Designing a nanobody against a bacterial DUF427 domain-containing protein

The target is a bacterial DUF427 domain-containing protein: MKAIWNNKVIAQSNNTVLVQGNEYFPPDSILKEYFSMTELHTTCPLKGVASYYNINVDGDENLEGAWFYPNPKPGYENISNYVAFWNGIKIEHD

The starting nanobody, numbered sequentially along its chain, is: QVQLQESGGGLVQAGGSLRLSCAASGSTFSLYLMGWYRQAPGKQRELVAHSASGEEPGYADSVKGRFTISRDNAKNTVYLQMNSLKPEDTAVYYCNARPVEPSSNGIAYWGQGTQVTVSS

Predicted starting complex, target first:
Amino acid sequence: MKAIWNNKVIAQSNNTVLVQGNEYFPPDSILKEYFSMTELHTTCPLKGVASYYNINVDGDENLEGAWFYPNPKPGYENISNYVAFWNGIKIEHD
Amino acid sequence: QVQLQESGGGLVQAGGSLRLSCAASGSTFSLYLMGWYRQAPGKQRELVAHSASGEEPGYADSVKGRFTISRDNAKNTVYLQMNSLKPEDTAVYYCNARPVEPSSNGIAYWGQGTQVTVSS
């Protein structure tokens, strides 16, 4: 699995987890130089509180383009800190 | 599709107040997380406040206690009440809509922005 923004691979793993139609990438599989923390938090009744990253590749920003659950609710521990993508970020299968 | 139209920007003296409005159309408003973002000259666009139906609103630390987001689901409108304005609040303010639950094939929607200028 690869996540791509502005023609750059920003995450890559063979160990993604599919939850509710979204591919969740291990936290060590992201290219941290493209990611920065945000102040946005949202609550999923099932998974808990999501935190978000901004994505920046060569000045091309995707605001809150990635989300993760640092402290997921019981039943979702397998995606703790795993990163999912939206808002036009491309997911490619190898 | 969601279409967003901001209003209420302008010039105000430091310490003053403004109220921004954002009218949404094209989709069920109550299913969206509504947000206000701002972009000052030479800076990155940043989150200011956000609101979803049935949840407590969230604020950037820089505006807590001074700004209040509210929403009127009957009018499909979100508001930003800005009090105790400072020159550093000078920016273009953008309305944003996104699904409350993100999914890989979802996108965010943006308004065109409204200028807020705070003079000393």

None of these binders was made or assayed, so every structure and binding effect is a prediction.

What happens when the binder's CDR3 loop takes Ser104Gly and Ala108Val, at residues whose backbones hydrogen-bond to target Asn22 and Asn87, respectively? The result is a large predicted loss. Gly104 keeps its bond, but Val108 trades its own for contact with target Trp86, and binder Gly106 and Ile107 also let go of Asn87. A more flexible glycine or a branched valine may unsettle the loop. The starting design remains the current lead.

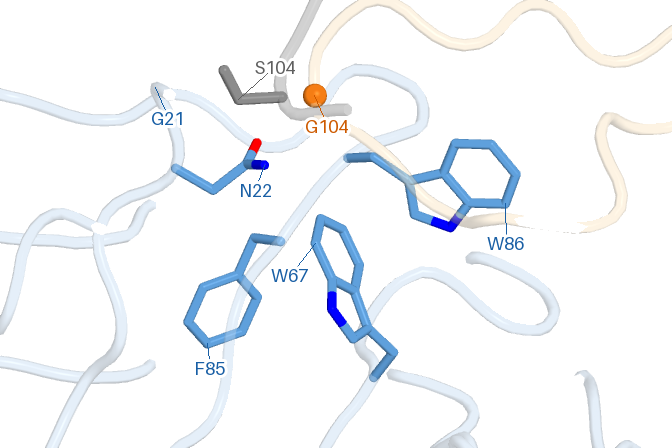
Ser104Gly is shown near target Asn22, Trp67 and Trp86, with the old side chain gray, the new residue orange and the target blue. Here and below, any dashes link polar atoms that lie close in one sampled model; the text counts only contacts that most of the models share.

How does Leu33Phe fare in CDR1, where the leucine rests against target Leu40? It is predicted to bind more weakly. The ring retains Leu40 and reaches target Thr42, while binder Leu47 and Arg98 also gain contacts, so the contacts alone do not explain the loss.

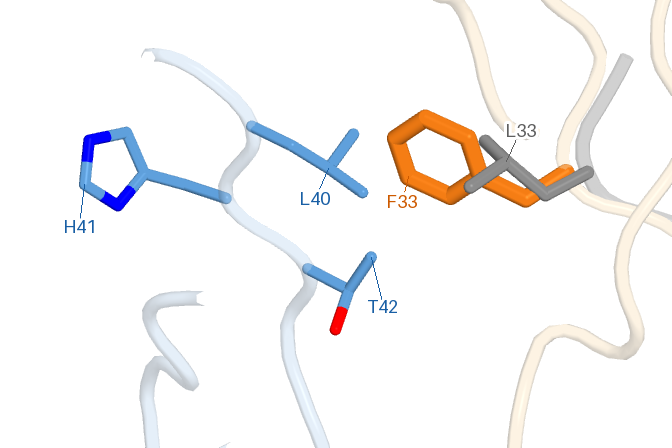
Leu33Phe is shown with target Leu40, His41 and Thr42.

In CDR3, Arg98 forms a salt bridge with target Glu64 and leans on target Trp86, while Gly106 bonds backbone to backbone with target Asn87. What do Arg98Met and Gly106Arg do together? The calculation strongly disfavors them. Arg106 preserves the backbone bond and Met98 touches target Leu40, Tyr52 and Trp86, but the salt bridge is gone. That is a plausible cost, though replacing the glycine may matter too.

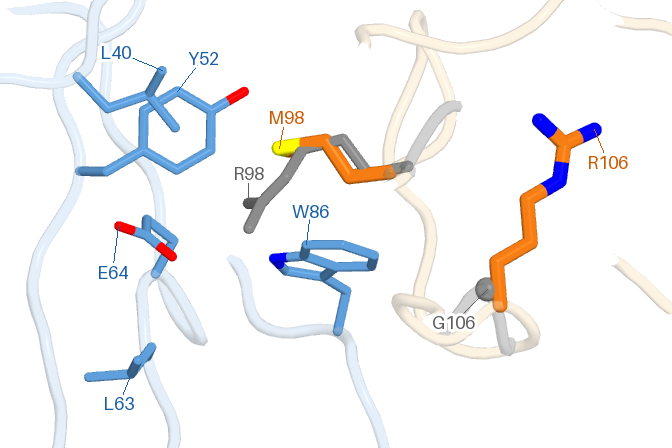
Arg98Met and Gly106Arg are shown with target Leu40, Tyr52, Glu64 and Trp86.

What about His50Thr, which shrinks a CDR2 residue lying against target Leu40? It is predicted to be neutral and is not kept. Thr50 only grazes Leu40, and framework Leu47 picks up target Glu39, suggesting that the histidine's contact is dispensable or easily offset.

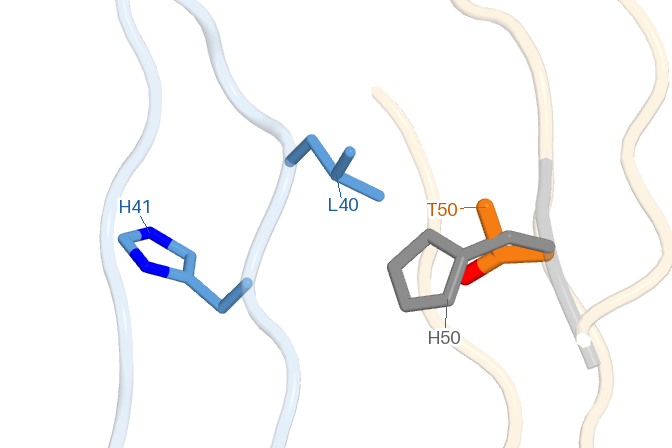
His50Thr is shown beside target Leu40 and His41.

Does Ile107Leu matter, at a CDR3 side chain that touches target Asn87? The swap is predicted to be harmless, and the current lead stays. Leu107 holds the same contact, and binder Arg98 adds one with target Leu40. Either branching pattern seems to fit here.

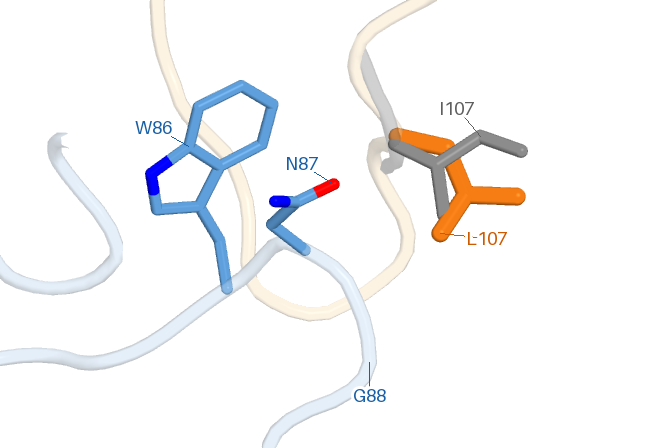
Ile107Leu is shown with target Trp86, Asn87 and Gly88.

Glu55 in CDR2 touches target Thr43, and Ser104 in CDR3 bonds to target Asn22 through its backbone. What follows from Glu55Tyr with Ser104Tyr? This design is predicted to bind more tightly and becomes the current lead. Both contacts survive, Tyr104 reaches target Ile91, and binder Leu47 gains target Glu39. Covering the hydrophobic isoleucine with a ring may help, but this round cannot divide the credit between the tyrosines.

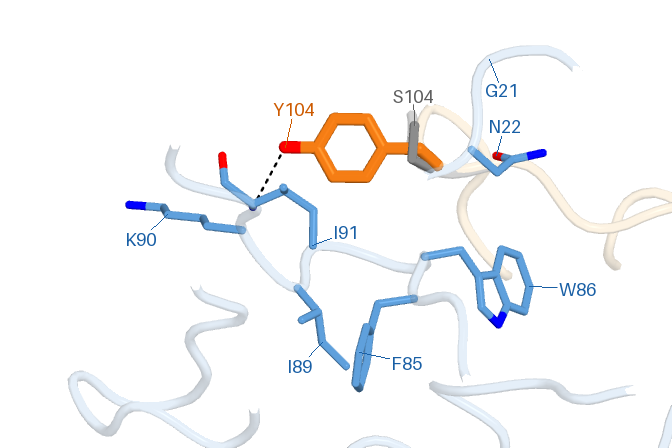
Ser104Tyr is shown with target Asn22, Phe85, Ile89 and Ile91.

What does a charge do at CDR3 position 100, where Val100Glu replaces a valine that only brushes target Thr42? The predicted effect is neutral, and the valine stays. Glu100 is just as peripheral, which probably explains the tolerance. Binder Pro102 loses contact with target Trp86 at no apparent cost.

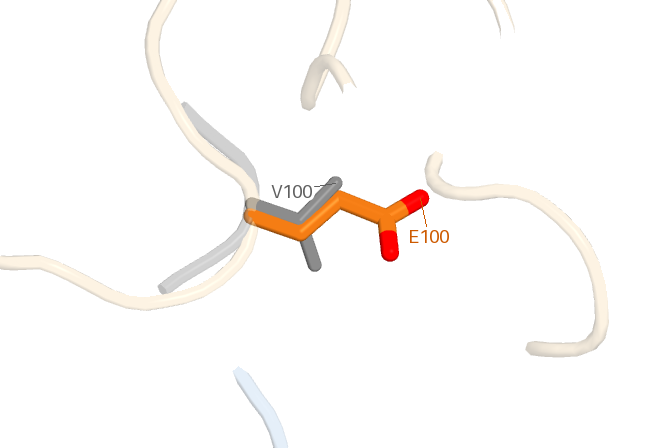
Val100Glu is shown with no target residue near enough to draw.

Binder Ala108 meets target Asn87 through a backbone hydrogen bond. How does Ala108Asn compare? It brings a predicted gain and is carried into the current lead. Asn108 lies against target Trp86 and hydrogen-bonds to Asn87, although binder Pro102 leaves Trp86 and binder Gly106 loses its bond to Asn87. A compact amide seems to suit a spot with both aromatic and polar neighbors.

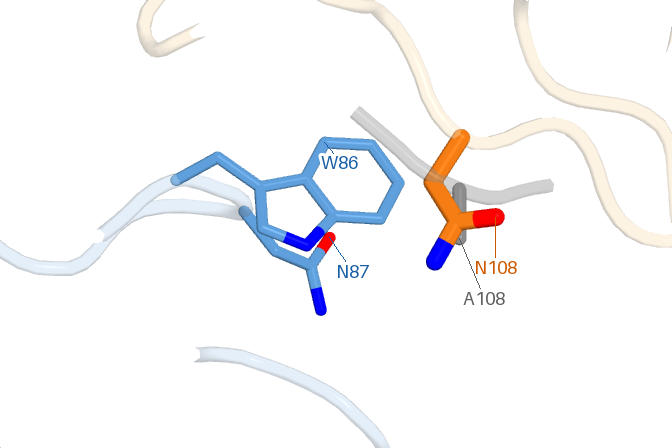
Ala108Asn is shown beside target Trp86 and Asn87.

Pro102 in CDR3 sits against target Tyr52 and Trp67. What if Pro102Phe offers them another aromatic ring? The mutation is predicted to be highly deleterious. The binder cannot be placed reliably, so its new contacts are unknown. Phenylalanine may be too large, or the loop may need proline's restricted backbone.

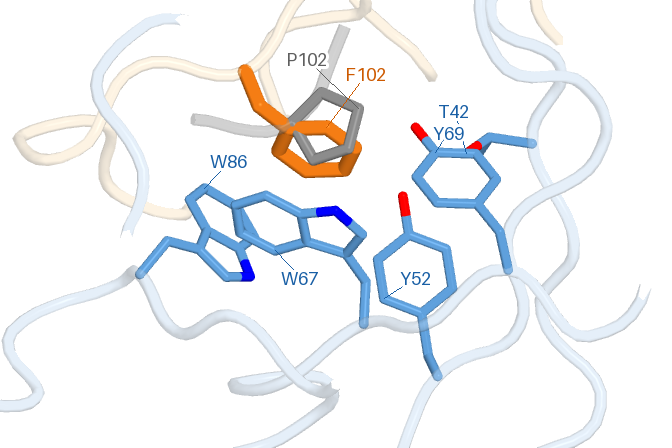
Pro102Phe is shown with target Tyr52, Trp67, Tyr69 and Trp86.

And what if Pro102Ser puts a small polar residue against those same target rings? This too is a large predicted loss. Ser102 makes a backbone hydrogen bond to target Asn22 but leaves both rings, and binder Tyr104 loses a hydrogen bond that it makes to the backbone of target Ile91 in the current lead. Since large and small replacements both fare badly, proline's shape and rigidity probably matter.

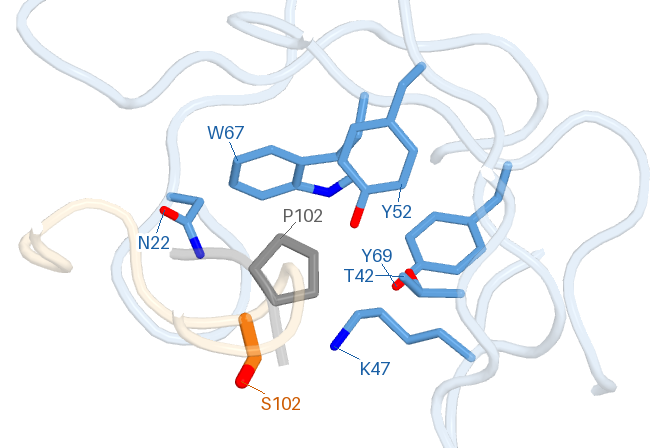
Pro102Ser is shown with target Asn22, Tyr52 and Trp67.

What comes of pairing Arg98Asn with Pro102Ile, changing the binder's partner for target Glu64 and Trp86 along with its partner for Tyr52 and Trp67? The pair is predicted to be very harmful, and no dependable binding arrangement emerges. Asparagine cannot form the salt bridge, and isoleucine is hydrophobic but lacks proline's ring, so either could be responsible.

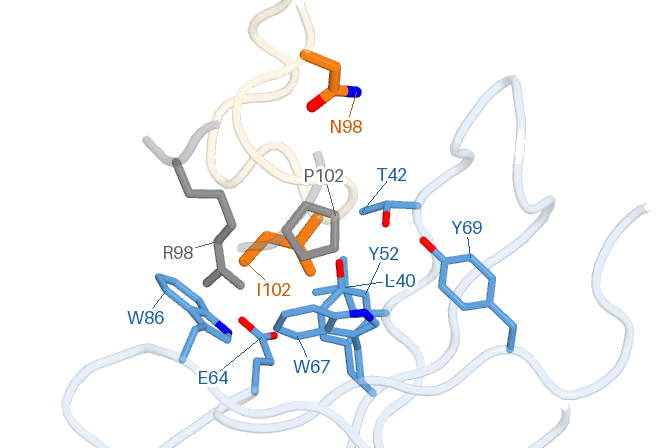
Arg98Asn and Pro102Ile are shown with target Tyr52, Glu64, Trp67 and Trp86.

Binder Tyr104 bonds to target Asn22 and both touches and bonds to target Ile91, while binder Gly106 hardly reaches target Trp86. How do Tyr104Phe and Gly106Glu fare? The variant is predicted to bind far more weakly. Phe104 keeps the Asn22 bond but exchanges Ile91 for target Gly21. Glu106 gains a backbone bond to target Asn87, while binder Glu101 loses a salt bridge with target Lys47. The missing hydroxyl or the replaced glycine may shift the loop.

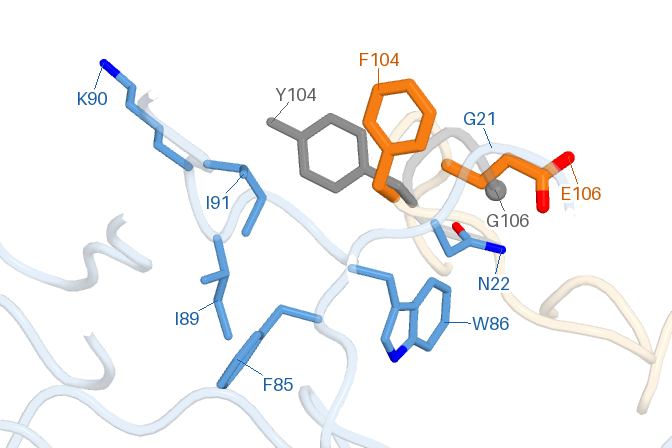
Tyr104Phe and Gly106Glu are shown with target Gly21, Asn22, Trp86 and Ile91.

His50 in CDR2 contacts target Leu40, and Ser103 in CDR3 skims target Asn22, Trp67 and Trp86. Do His50Ser and Ser103Met make a difference? Together they are predicted to be neutral, and neither is kept. Ser50 largely withdraws from Leu40, and Met103 engages no more than serine did, again suggesting that the histidine contributes little.

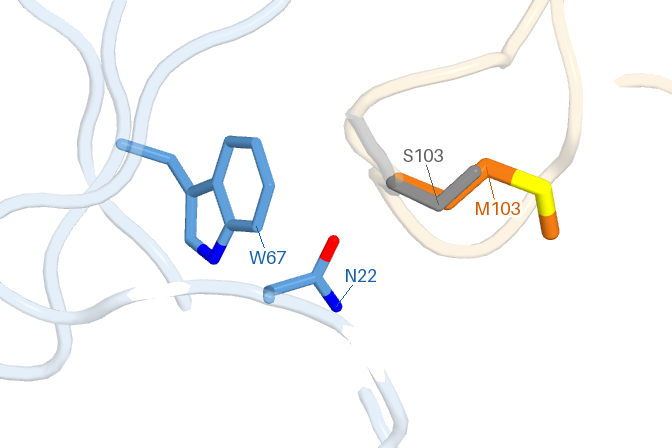
Ser103Met is shown near target Asn22 and Trp67.

Glu101 in CDR3 touches target Cys44 and pairs with target Lys47. What happens with Glu101Ala plus Ser103Asp at the lightly engaged serine nearby? A large predicted loss follows. Ala101 has no stable contact, Asp103 bonds to target Asn22 through its backbone, and binder Tyr104 loses both target Asn22 and Ile91. The missing salt bridge and the disengaged tyrosine could each contribute.

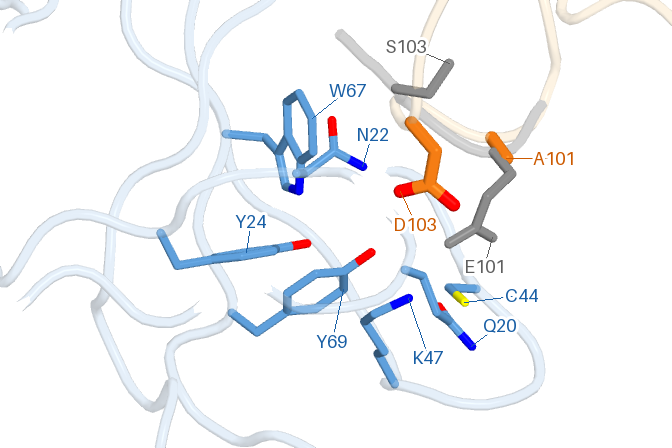
Glu101Ala and Ser103Asp are shown with target Asn22, Cys44, Lys47 and Trp67.

What if Glu101Arg reverses the charge facing target Lys47, while Asn108Asp adds a charge to the residue contacting target Trp86 and Asn87? The combination is strongly disfavored by the calculation, with a placement too uncertain to read contacts from. Repulsion from Lys47 is a reasonable guess, but the aspartate may also be costly.

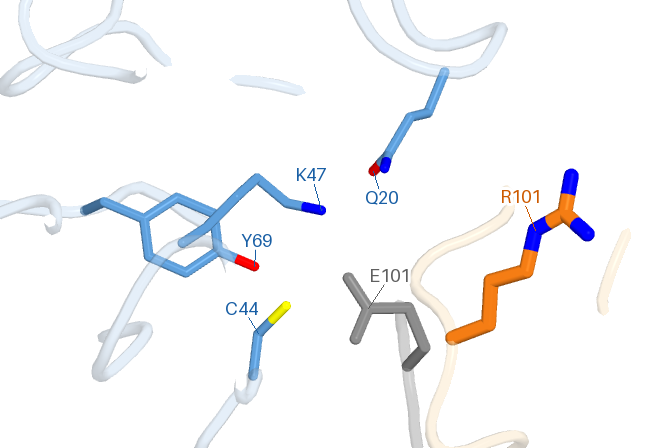
Glu101Arg is laid onto the earlier design's pose, with target Gln20, Cys44, Lys47 and Tyr69.

How does Asn108Trp alone fare, replacing the amide that touches target Trp86 and bonds to target Asn87? It is predicted to bind much more weakly. Trp108 contacts target Glu64, Trp86 and Asn87 but lacks the hydrogen bond, and framework Trp110 loses target Leu63. The bulky ring probably disturbs the neighboring fit.

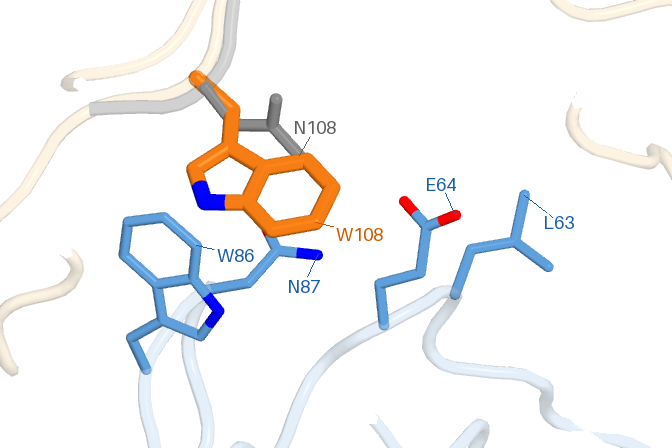
Asn108Trp is shown with target Leu63, Glu64, Trp86 and Asn87.

The best design carries Glu55Tyr, Ser104Tyr and Ala108Asn, and is predicted to bind far more tightly than the start: QVQLQESGGGLVQAGGSLRLSCAASGSTFSLYLMGWYRQAPGKQRELVAHSASGYEPGYADSVKGRFTISRDNAKNTVYLQMNSLKPEDTAVYYCNARPVEPSYNGINYWGQGTQVTVSS

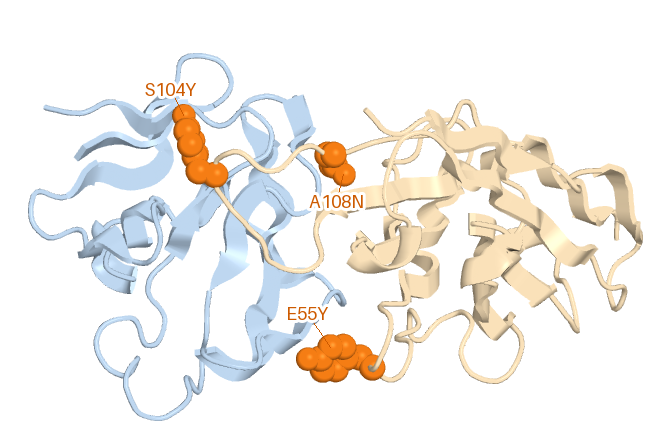
The final complex is shown with the target pale blue, the binder pale orange and the side chains that differ from the start as orange spheres.

Against this target, the predictions favor a CDR3 with proline at 102 against target Tyr52 and Trp67, and a compact hydrogen-bonding asparagine at 108 beside target Trp86 and Asn87. Single mutations support both. Paired mutations suggest, less directly, a positive Arg98 for target Glu64, a negative Glu101 for target Lys47, and Tyr104 for target Ile91, introduced along with Tyr55 on target Thr43.

The modelled interface also uses framework residues that no round varies, including Tyr37 on target Glu64, Arg45 and Trp110 on target Leu63, and Leu47 on target Glu39 and Leu40. Binder positions 50, 100 and 107 tolerate the substitutions tried, as 103 does methionine, without predicted gain. The predictions argue against replacing Pro102, placing large aromatics at 33 or 108, and combinations that give up either salt bridge or Gly106.